User: The target is [ribosomal protein bS18]-alanine N-acetyltransferase from Desulfomicrobiaceae: MGHRDSWRIVRLREDEAAAVAALEQMVFPSAWSADTYGRFLAQPSSWAAGAVVRELVGFVVGTVLGQEAEIVNLAVHPSWRRRGIGGALVQAALEAWGRSGVVRVMLEVREGNAAALGLYARCGFVPCGRRPRYYTDPVEDALVLIWGEAQQRCG

The starting design is a 76-residue minibinder: MPRTLAEQYRAFLERLLGEAAEMGDDELYSALADIKDAFEEAVARGASDDELLALAREANRIYLTRLSGQPPGTRQ

Backbone model:
């Protein structure tokens, strides 16, 4: 409750790639580089938003293809977790994508990531599939989650 | 007779997927950089289905995995 009042959701562009990479590096040892995020954010299909206090404390990145979108990654600074930032980022993506005509959103998530699974469930995502051994380090299945249209299918 | 537009775009995406392992990173990036535009053009011209979307997503997954060493999706 109180901490939601201290951050703002903003769109992120290619020139914020270094900030995105730096935040991911604080969270994951094998984070994408700034060059990788720069190339991703330069694609016309890319979409990104961040949560900002004085600095970037969370982000969501995705791709939009026609009336469908995919969440590619979601991260929140460890010191800012459990304050609703992840949910706010996902909701901002869903709202923006809905206004642009997106009717279906998909993502992959580690099957053992209970926190992320709970967050996505609260945002209206439901399971629709599984990808065996999708992740490495450690090897783990992904669950495929879907949001939107009543005729939802993994595909 | 000519292939349908959906068949043409499927063949294009399948060819890119089949060649991706042999492309250098800049070549792969260039080949896939406009996948959104190509897919949207196909849709605008009446070629759309879940299979085309699945191929486009698979092409994007290969690109992102090569670029970063990791597949897309929430990582933790």
């Amino acid at each position: 409750m109180g901490h939601r009042d201290s951050w703002r959701i903003v769109r992120l562009r290619e020139d914020e790639a270094a900030a995105v990479a730096a935040l991911e590096q604080m969270v994951f040892p094998s984070a994408w580089s700034a060059d990788t995020y720069g190339r991703f954010l330069a694609q016309p299909s890319s979409w990104a938003a961040g949560a900002v206090v004085r600095e970037l404390v969370g982000f969501v990145v995705g791709t939009v293809l026609g009336q469908e979108a995919e969440i590619v990654n979601l991260a929140v600074h460890p010191s800012w977790r459990r304050r609703g930032i992840g949910g706010a980022l996902v909701q901002a993506a869903l709202e923006a994508w809905g206004r642009s005509g997106v009717v279906r959103v998909m993502l992959e998530v580690r099957e053992g990531n209970a926190a992320a699974l709970g967050l996505y469930a609260r945002c209206g995502f439901v399971p629709c599939g599984r990808r065996p051994r999708y992740y490495t380090d450690p090897v783990e299945d992904a669950l495929v989650l879907i949001w939107g249209e009543a005729q939802q299918r993994c595909g | 007779m000519p292939r349908t537009l959906a068949e043409q775009y499927r063949a294009f995406l399948e060819r890119l997927l089949g060649e991706a392992a042999e492309m250098g990173d800049d070549e792969l990036y260039s080949a896939l950089a406009d996948i959104k535009d190509a897919f949207e053009e196909a849709v605008a011209r009446g070629a759309s289905d879940d299979e085309l979307l699945a191929l486009a997503r698979e092409a994007n997954r290969i690109y992102l995995t090569r670029l970063s060493g990791q597949p897309p999706g929430t990582r933790q």

Where does it sit?

Advisor: Its third helix lies across target W32, F40, L65 and V72, and its C-terminal tail runs among target E24, F28, Y120 and Y135. All structures and outcomes here are computed, not measured.

User: Would taking L32→F, D50→W and R75→V improve on this parent's predicted binding?

Advisor: No, it's a lateral change. Binder D50 and R75 can no longer form salt bridges with target R104 and E24, but the variant's pose is too uncertain to explain the tie.

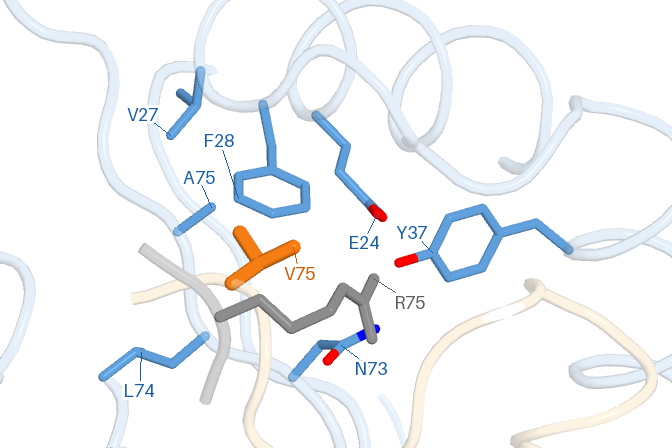
R75→V near target E24, F28 and N73, with the old side chain gray, the new one orange and target residues blue. The close-ups each come from a single predicted structure, whose polar contacts are dashed; the description keeps to bonds found in a majority of the models.

User: Does A33→V with S68→W gain or lose affinity?

Advisor: Neither; predicted affinity is conserved. Binder position 33 makes no lasting contact either way. The tryptophan still meets target W32 but lacks the serine's hydrogen bond, so extra bulk seems to add little.

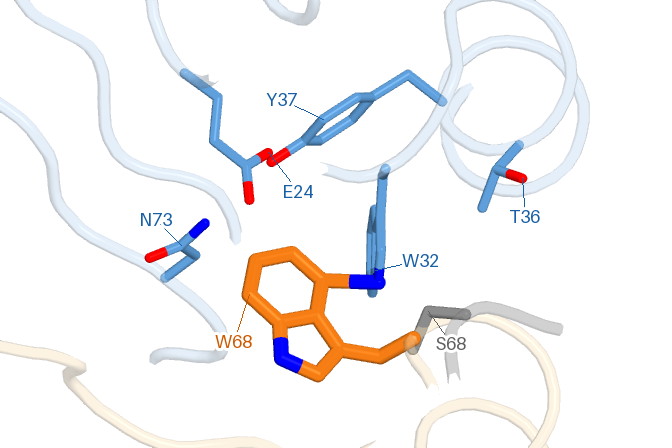
S68→W near target W32, T36 and Y37.

User: True or false: E19→D, K36→Y and R75→Q would cost some binding.

Advisor: False; predicted binding is retained. Binder Q75 trades the salt bridge with target E24 for a hydrogen bond and adds bonds to the backbone of target S30 and L74, suggesting that charge is dispensable here. Binder Y36 rests against target S45 and L65, while D19 makes no lasting contact.

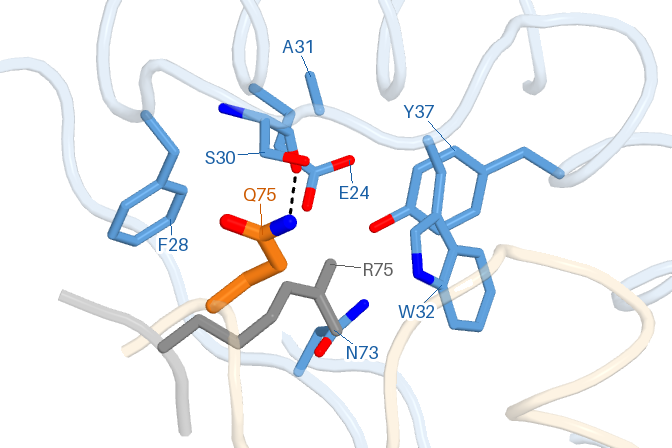
R75→Q near target E24, F28 and S30.

User: What's the binding outcome of A33→V, N60→D and G73→Y?

Advisor: A predicted reduction, with no reliable pose. In the parent, binder G73 pairs backbone to backbone with target V72, where a ring may not fit. An aspartate at binder position 60 could also repel target E70. Neither explanation is isolated.

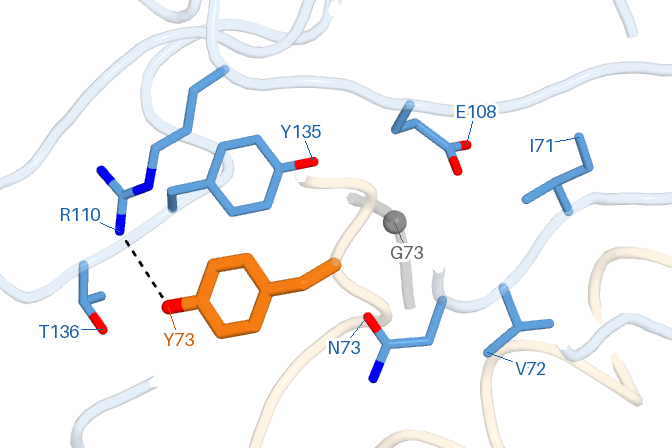
G73→Y near target V72, N73 and Y135.

User: Would swapping in A54→R and R75→N help?

Advisor: Yes, a predicted improvement, and this becomes the parent. Binder N75 replaces the salt bridge with hydrogen bonds to target E24, the side chain and backbone of S30, and the backbone of L74. A short amide plausibly suits this polar niche. Binder position 54 only grazes target G155, before and after.

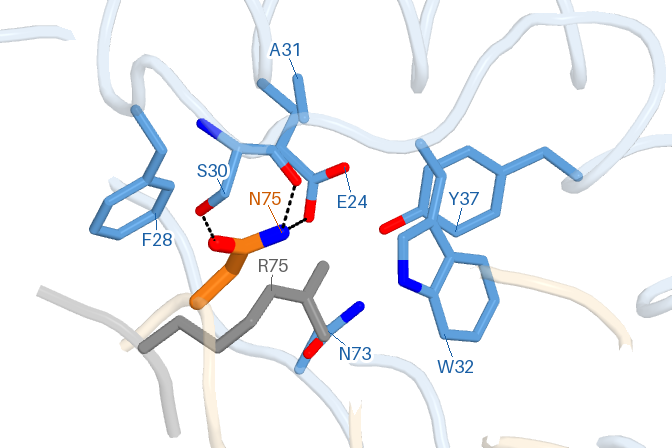
R75→N near target E24, F28, S30 and N73.

User: Is affinity gained or lost with R54→F and P72→E?

Advisor: Neither, by prediction. Binder E72 forms a salt bridge with target R110, while F54 finds no partner. The pose shifts, bringing the binder's first helix against target S45 and L65 as second-helix contacts fall away, perhaps an even trade.

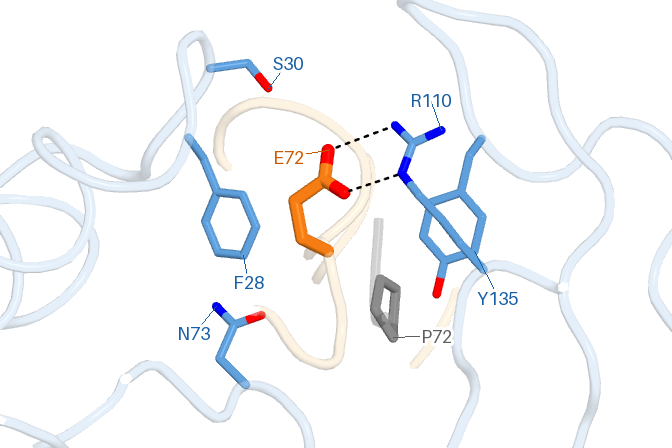
P72→E near target F28, R110 and Y135, with the old binder laid onto the new pose.

User: True or false: N75→Q with Q76→N would weaken binding.

Advisor: True, predicted binding drops. Binder Q75 loses the bonds to target E24, S30 and L74, and N76 merely brushes target N113, whereas Q76 bonds to target E108, N113 and Y120. Both are still amides, so their reach probably matters.

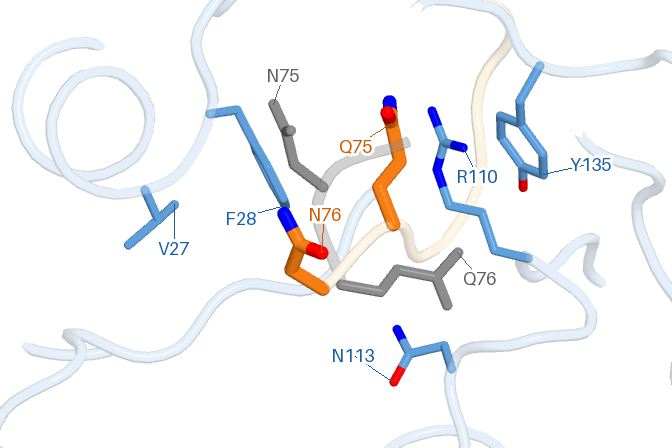
N75→Q and Q76→N near target F28, N113 and Y135, with the old binder laid onto the new pose.

User: What comes of K36→Y and N75→R?

Advisor: A predicted reduction. Binder Y36 keeps contact with target L65 and adds Q43. The arginine restores the salt bridge with target E24 but forfeits the bonds to S30 and L74. Since Y36 appears in an earlier neutral round, losing the asparagine is the likelier cause.

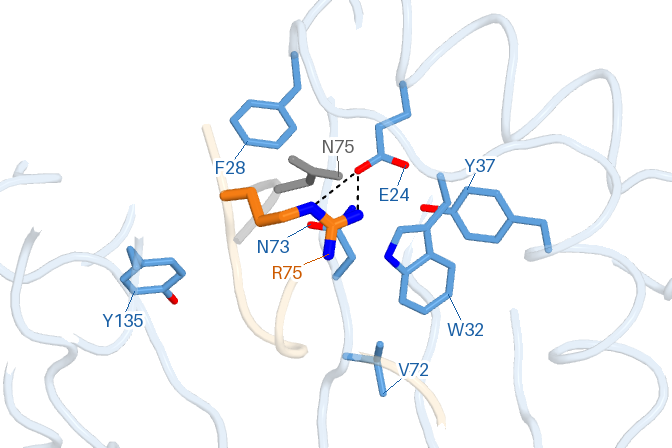
N75→R near target E24, F28 and W32.

User: Would V43→T with L67→H be a better choice than the parent?

Advisor: No, a predicted setback. Binder L67 nestles among target T36, R39 and F40, while histidine keeps only R39. Binder T43 also loses the valine's contact with target G66. Both substitutions make a hydrophobic contact more polar, which may explain the loss.

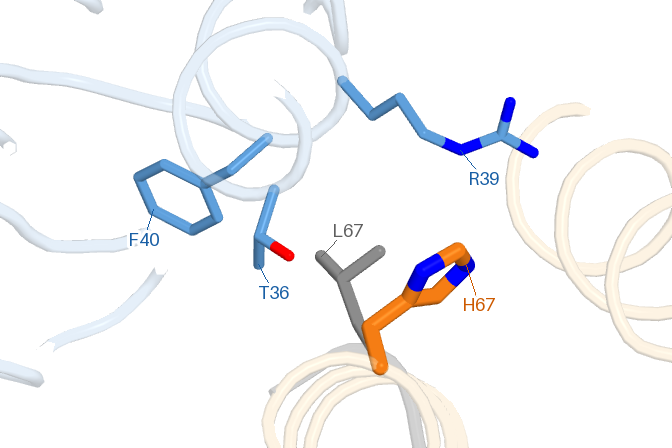
L67→H near target T36, R39 and F40.

User: Does the variant with M23→R and T74→D gain or lose affinity?

Advisor: It gains a great deal of predicted affinity and becomes the parent. Binder T74 makes only glancing contacts, whereas D74 forms a salt bridge with target R110 and lies against Y135. Binder R23 comes near the like-charged target R39, so the aspartate is the more plausible contributor, though it isn't tested alone. Binder Y9 and F12 also take over from F39 against target L65.

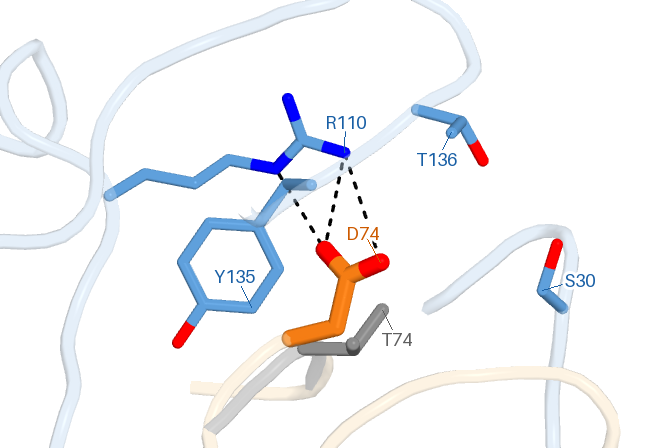
T74→D near target R110 and Y135.

User: True or false: R57→K, R61→M and Q70→R would give up some binding.

Advisor: True, binding is predicted to fall. Binder K57 keeps the salt bridge with target E68 but loses M106, and M61 largely withdraws from target Y134. Binder R70 reaches target E24, yet N75 loses its backbone bond to target L74. The new salt bridge apparently doesn't compensate.

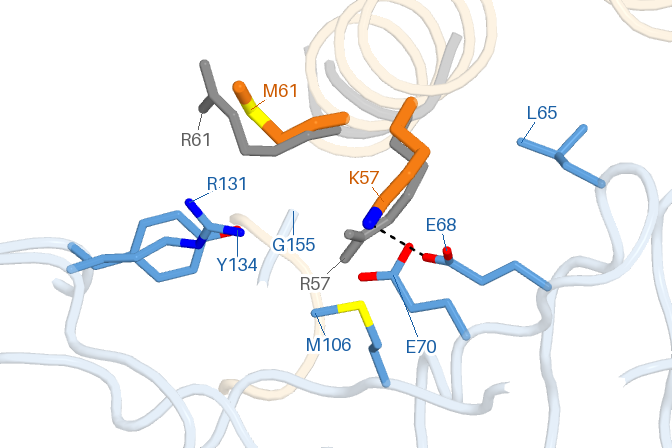
R57→K and R61→M near target E68, M106 and Y134.

User: What's the outcome of Y63→R, Q70→G and P71→L?

Advisor: A large predicted reduction, with no dependable pose. In the parent, binder Q70 lies against target S30 and W32, and P71 against Y134 and Y135. Adding glycine and removing proline may loosen the tail, while binder R63 could repel target R39.

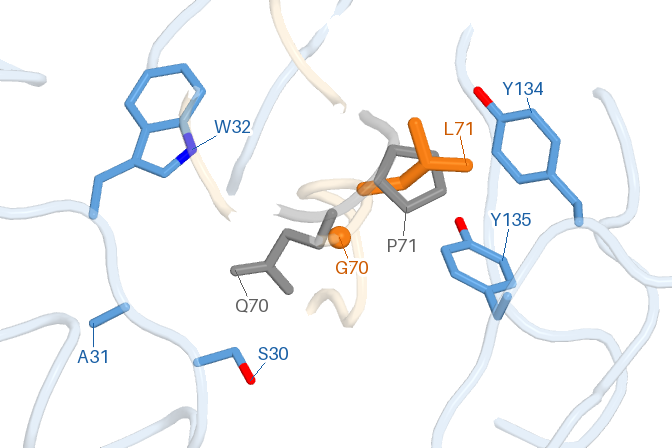
P71→L and Q70→G near target S30, W32, Y134 and Y135.

User: Would L5→D with R54→M improve on the parent?

Advisor: No, the predicted change is lateral. Binder L5 only skims target G66 and Q67, and R54 touches target G155. Neither replacement holds a contact, so both positions look peripheral.

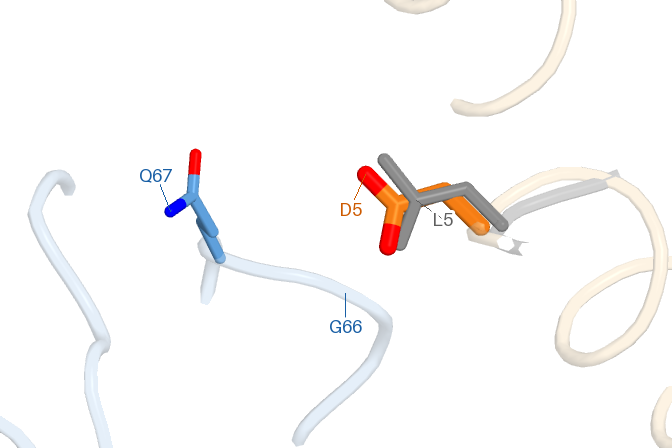
L5→D near target G66 and Q67.

User: How does affinity move with A56→L, R57→L and R61→H?

Advisor: Predicted affinity falls. Binder L56 gains contact with target L65, and H61 hydrogen-bonds to target E70 and Y134, but L57 loses the salt bridge with target E68. Leucine probably suits that acidic patch poorly, though both rounds that replace binder R57 also replace R61.

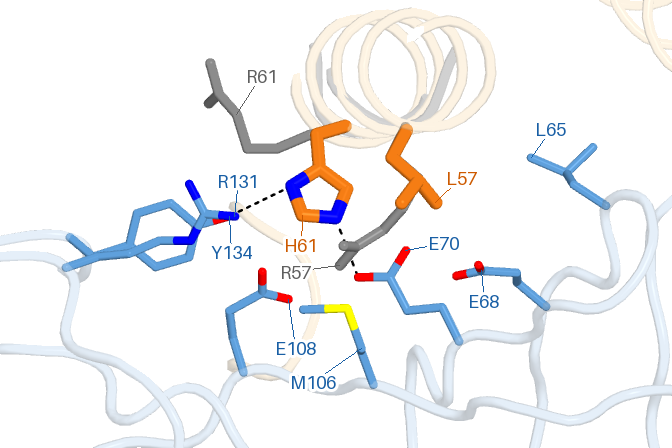
R61→H and R57→L near target E68, E70 and Y134.

User: True or false: G73→R and Q76→R would cost binding.

Advisor: True, the predicted loss is large. Binder R73 gives up the backbone pairing with target V72 and takes target E24 from binder N75. Binder R76 leaves target E108, N113 and Y120 for F28 and L74. The tail seems to be pulled out of register.

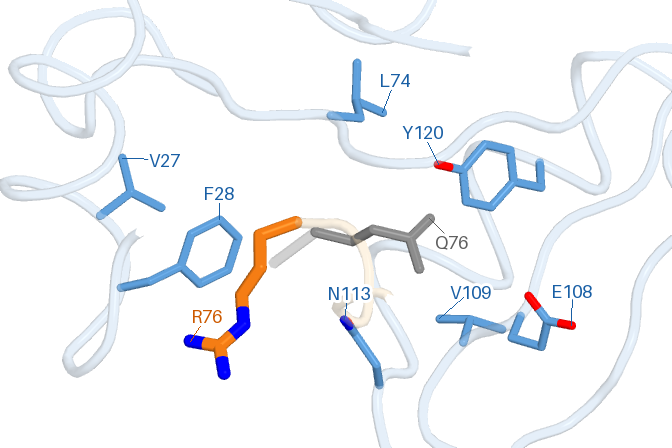
Q76→R near target F28, E108, N113 and Y120.

User: What's the binding outcome of R15→H, E19→D and N60→Q?

Advisor: A predicted improvement, and all three are kept. Binder H15 adds target Q43 to its contact with P44, D19 forms a salt bridge with target R39 where glutamate only brushes it, and Q60 hydrogen-bonds to target Q43 as well as T63. The earlier round with D19 is neutral, so any benefit may depend on the first helix now lying against the target.

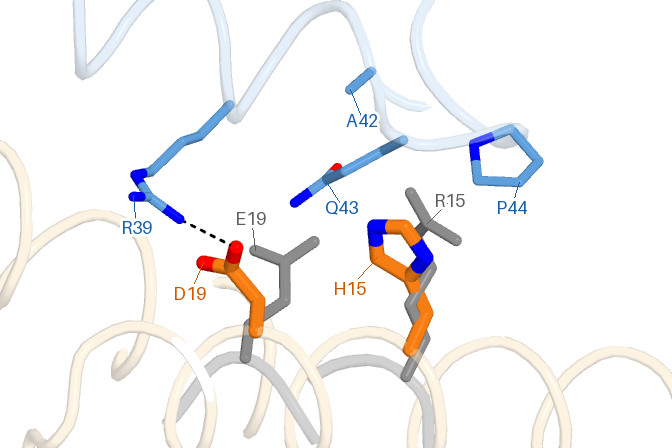
R15→H and E19→D near target R39, Q43 and P44.

User: Which design is best overall?

Advisor: That last variant, with a confidently modelled interface and far better predicted binding than the start. It carries R15→H, E19→D, M23→R, A54→R, N60→Q, T74→D and R75→N: MPRTLAEQYRAFLEHLLGDAAERGDDELYSALADIKDAFEEAVARGASDDELLRLAREAQRIYLTRLSGQPPGDNQ

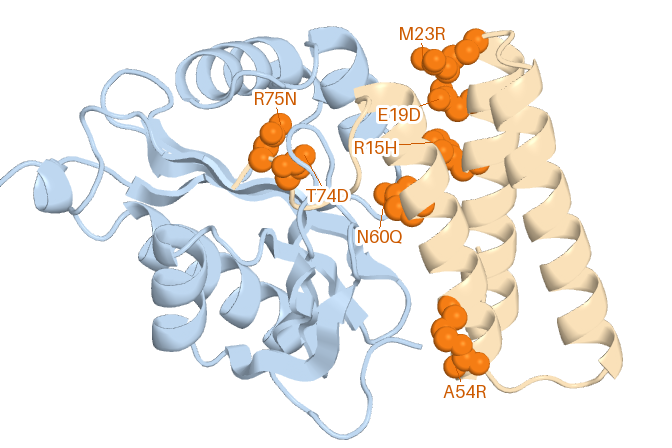
The final complex, with the target pale blue, the binder pale orange and side chains that differ from the start as orange spheres.

User: What does this target want from a binder?

Advisor: The predictions favor a closely fitted tail: binder P71 against target Y134 and Y135, G73 pairing with target V72, an aspartate at 74 for target R110, an asparagine at 75 for target E24 and S30, and a glutamine at 76 reaching target Y120.

On the helices, they favor binder leucines at 64 and 67 against target W32, F40 and T36, aromatics at 9 and 12 over target L65, and arginines at 57 and 61 for target E68, E70 and Y134. Binder D19 complements target R39, and H15 and Q60 meet target Q43.

They disfavor variants with bulk at binder position 73, histidine at 67, a loosened 70–71 segment or arginines crowding the tail. Since substitutions always come in groups, these single-position preferences remain inferences.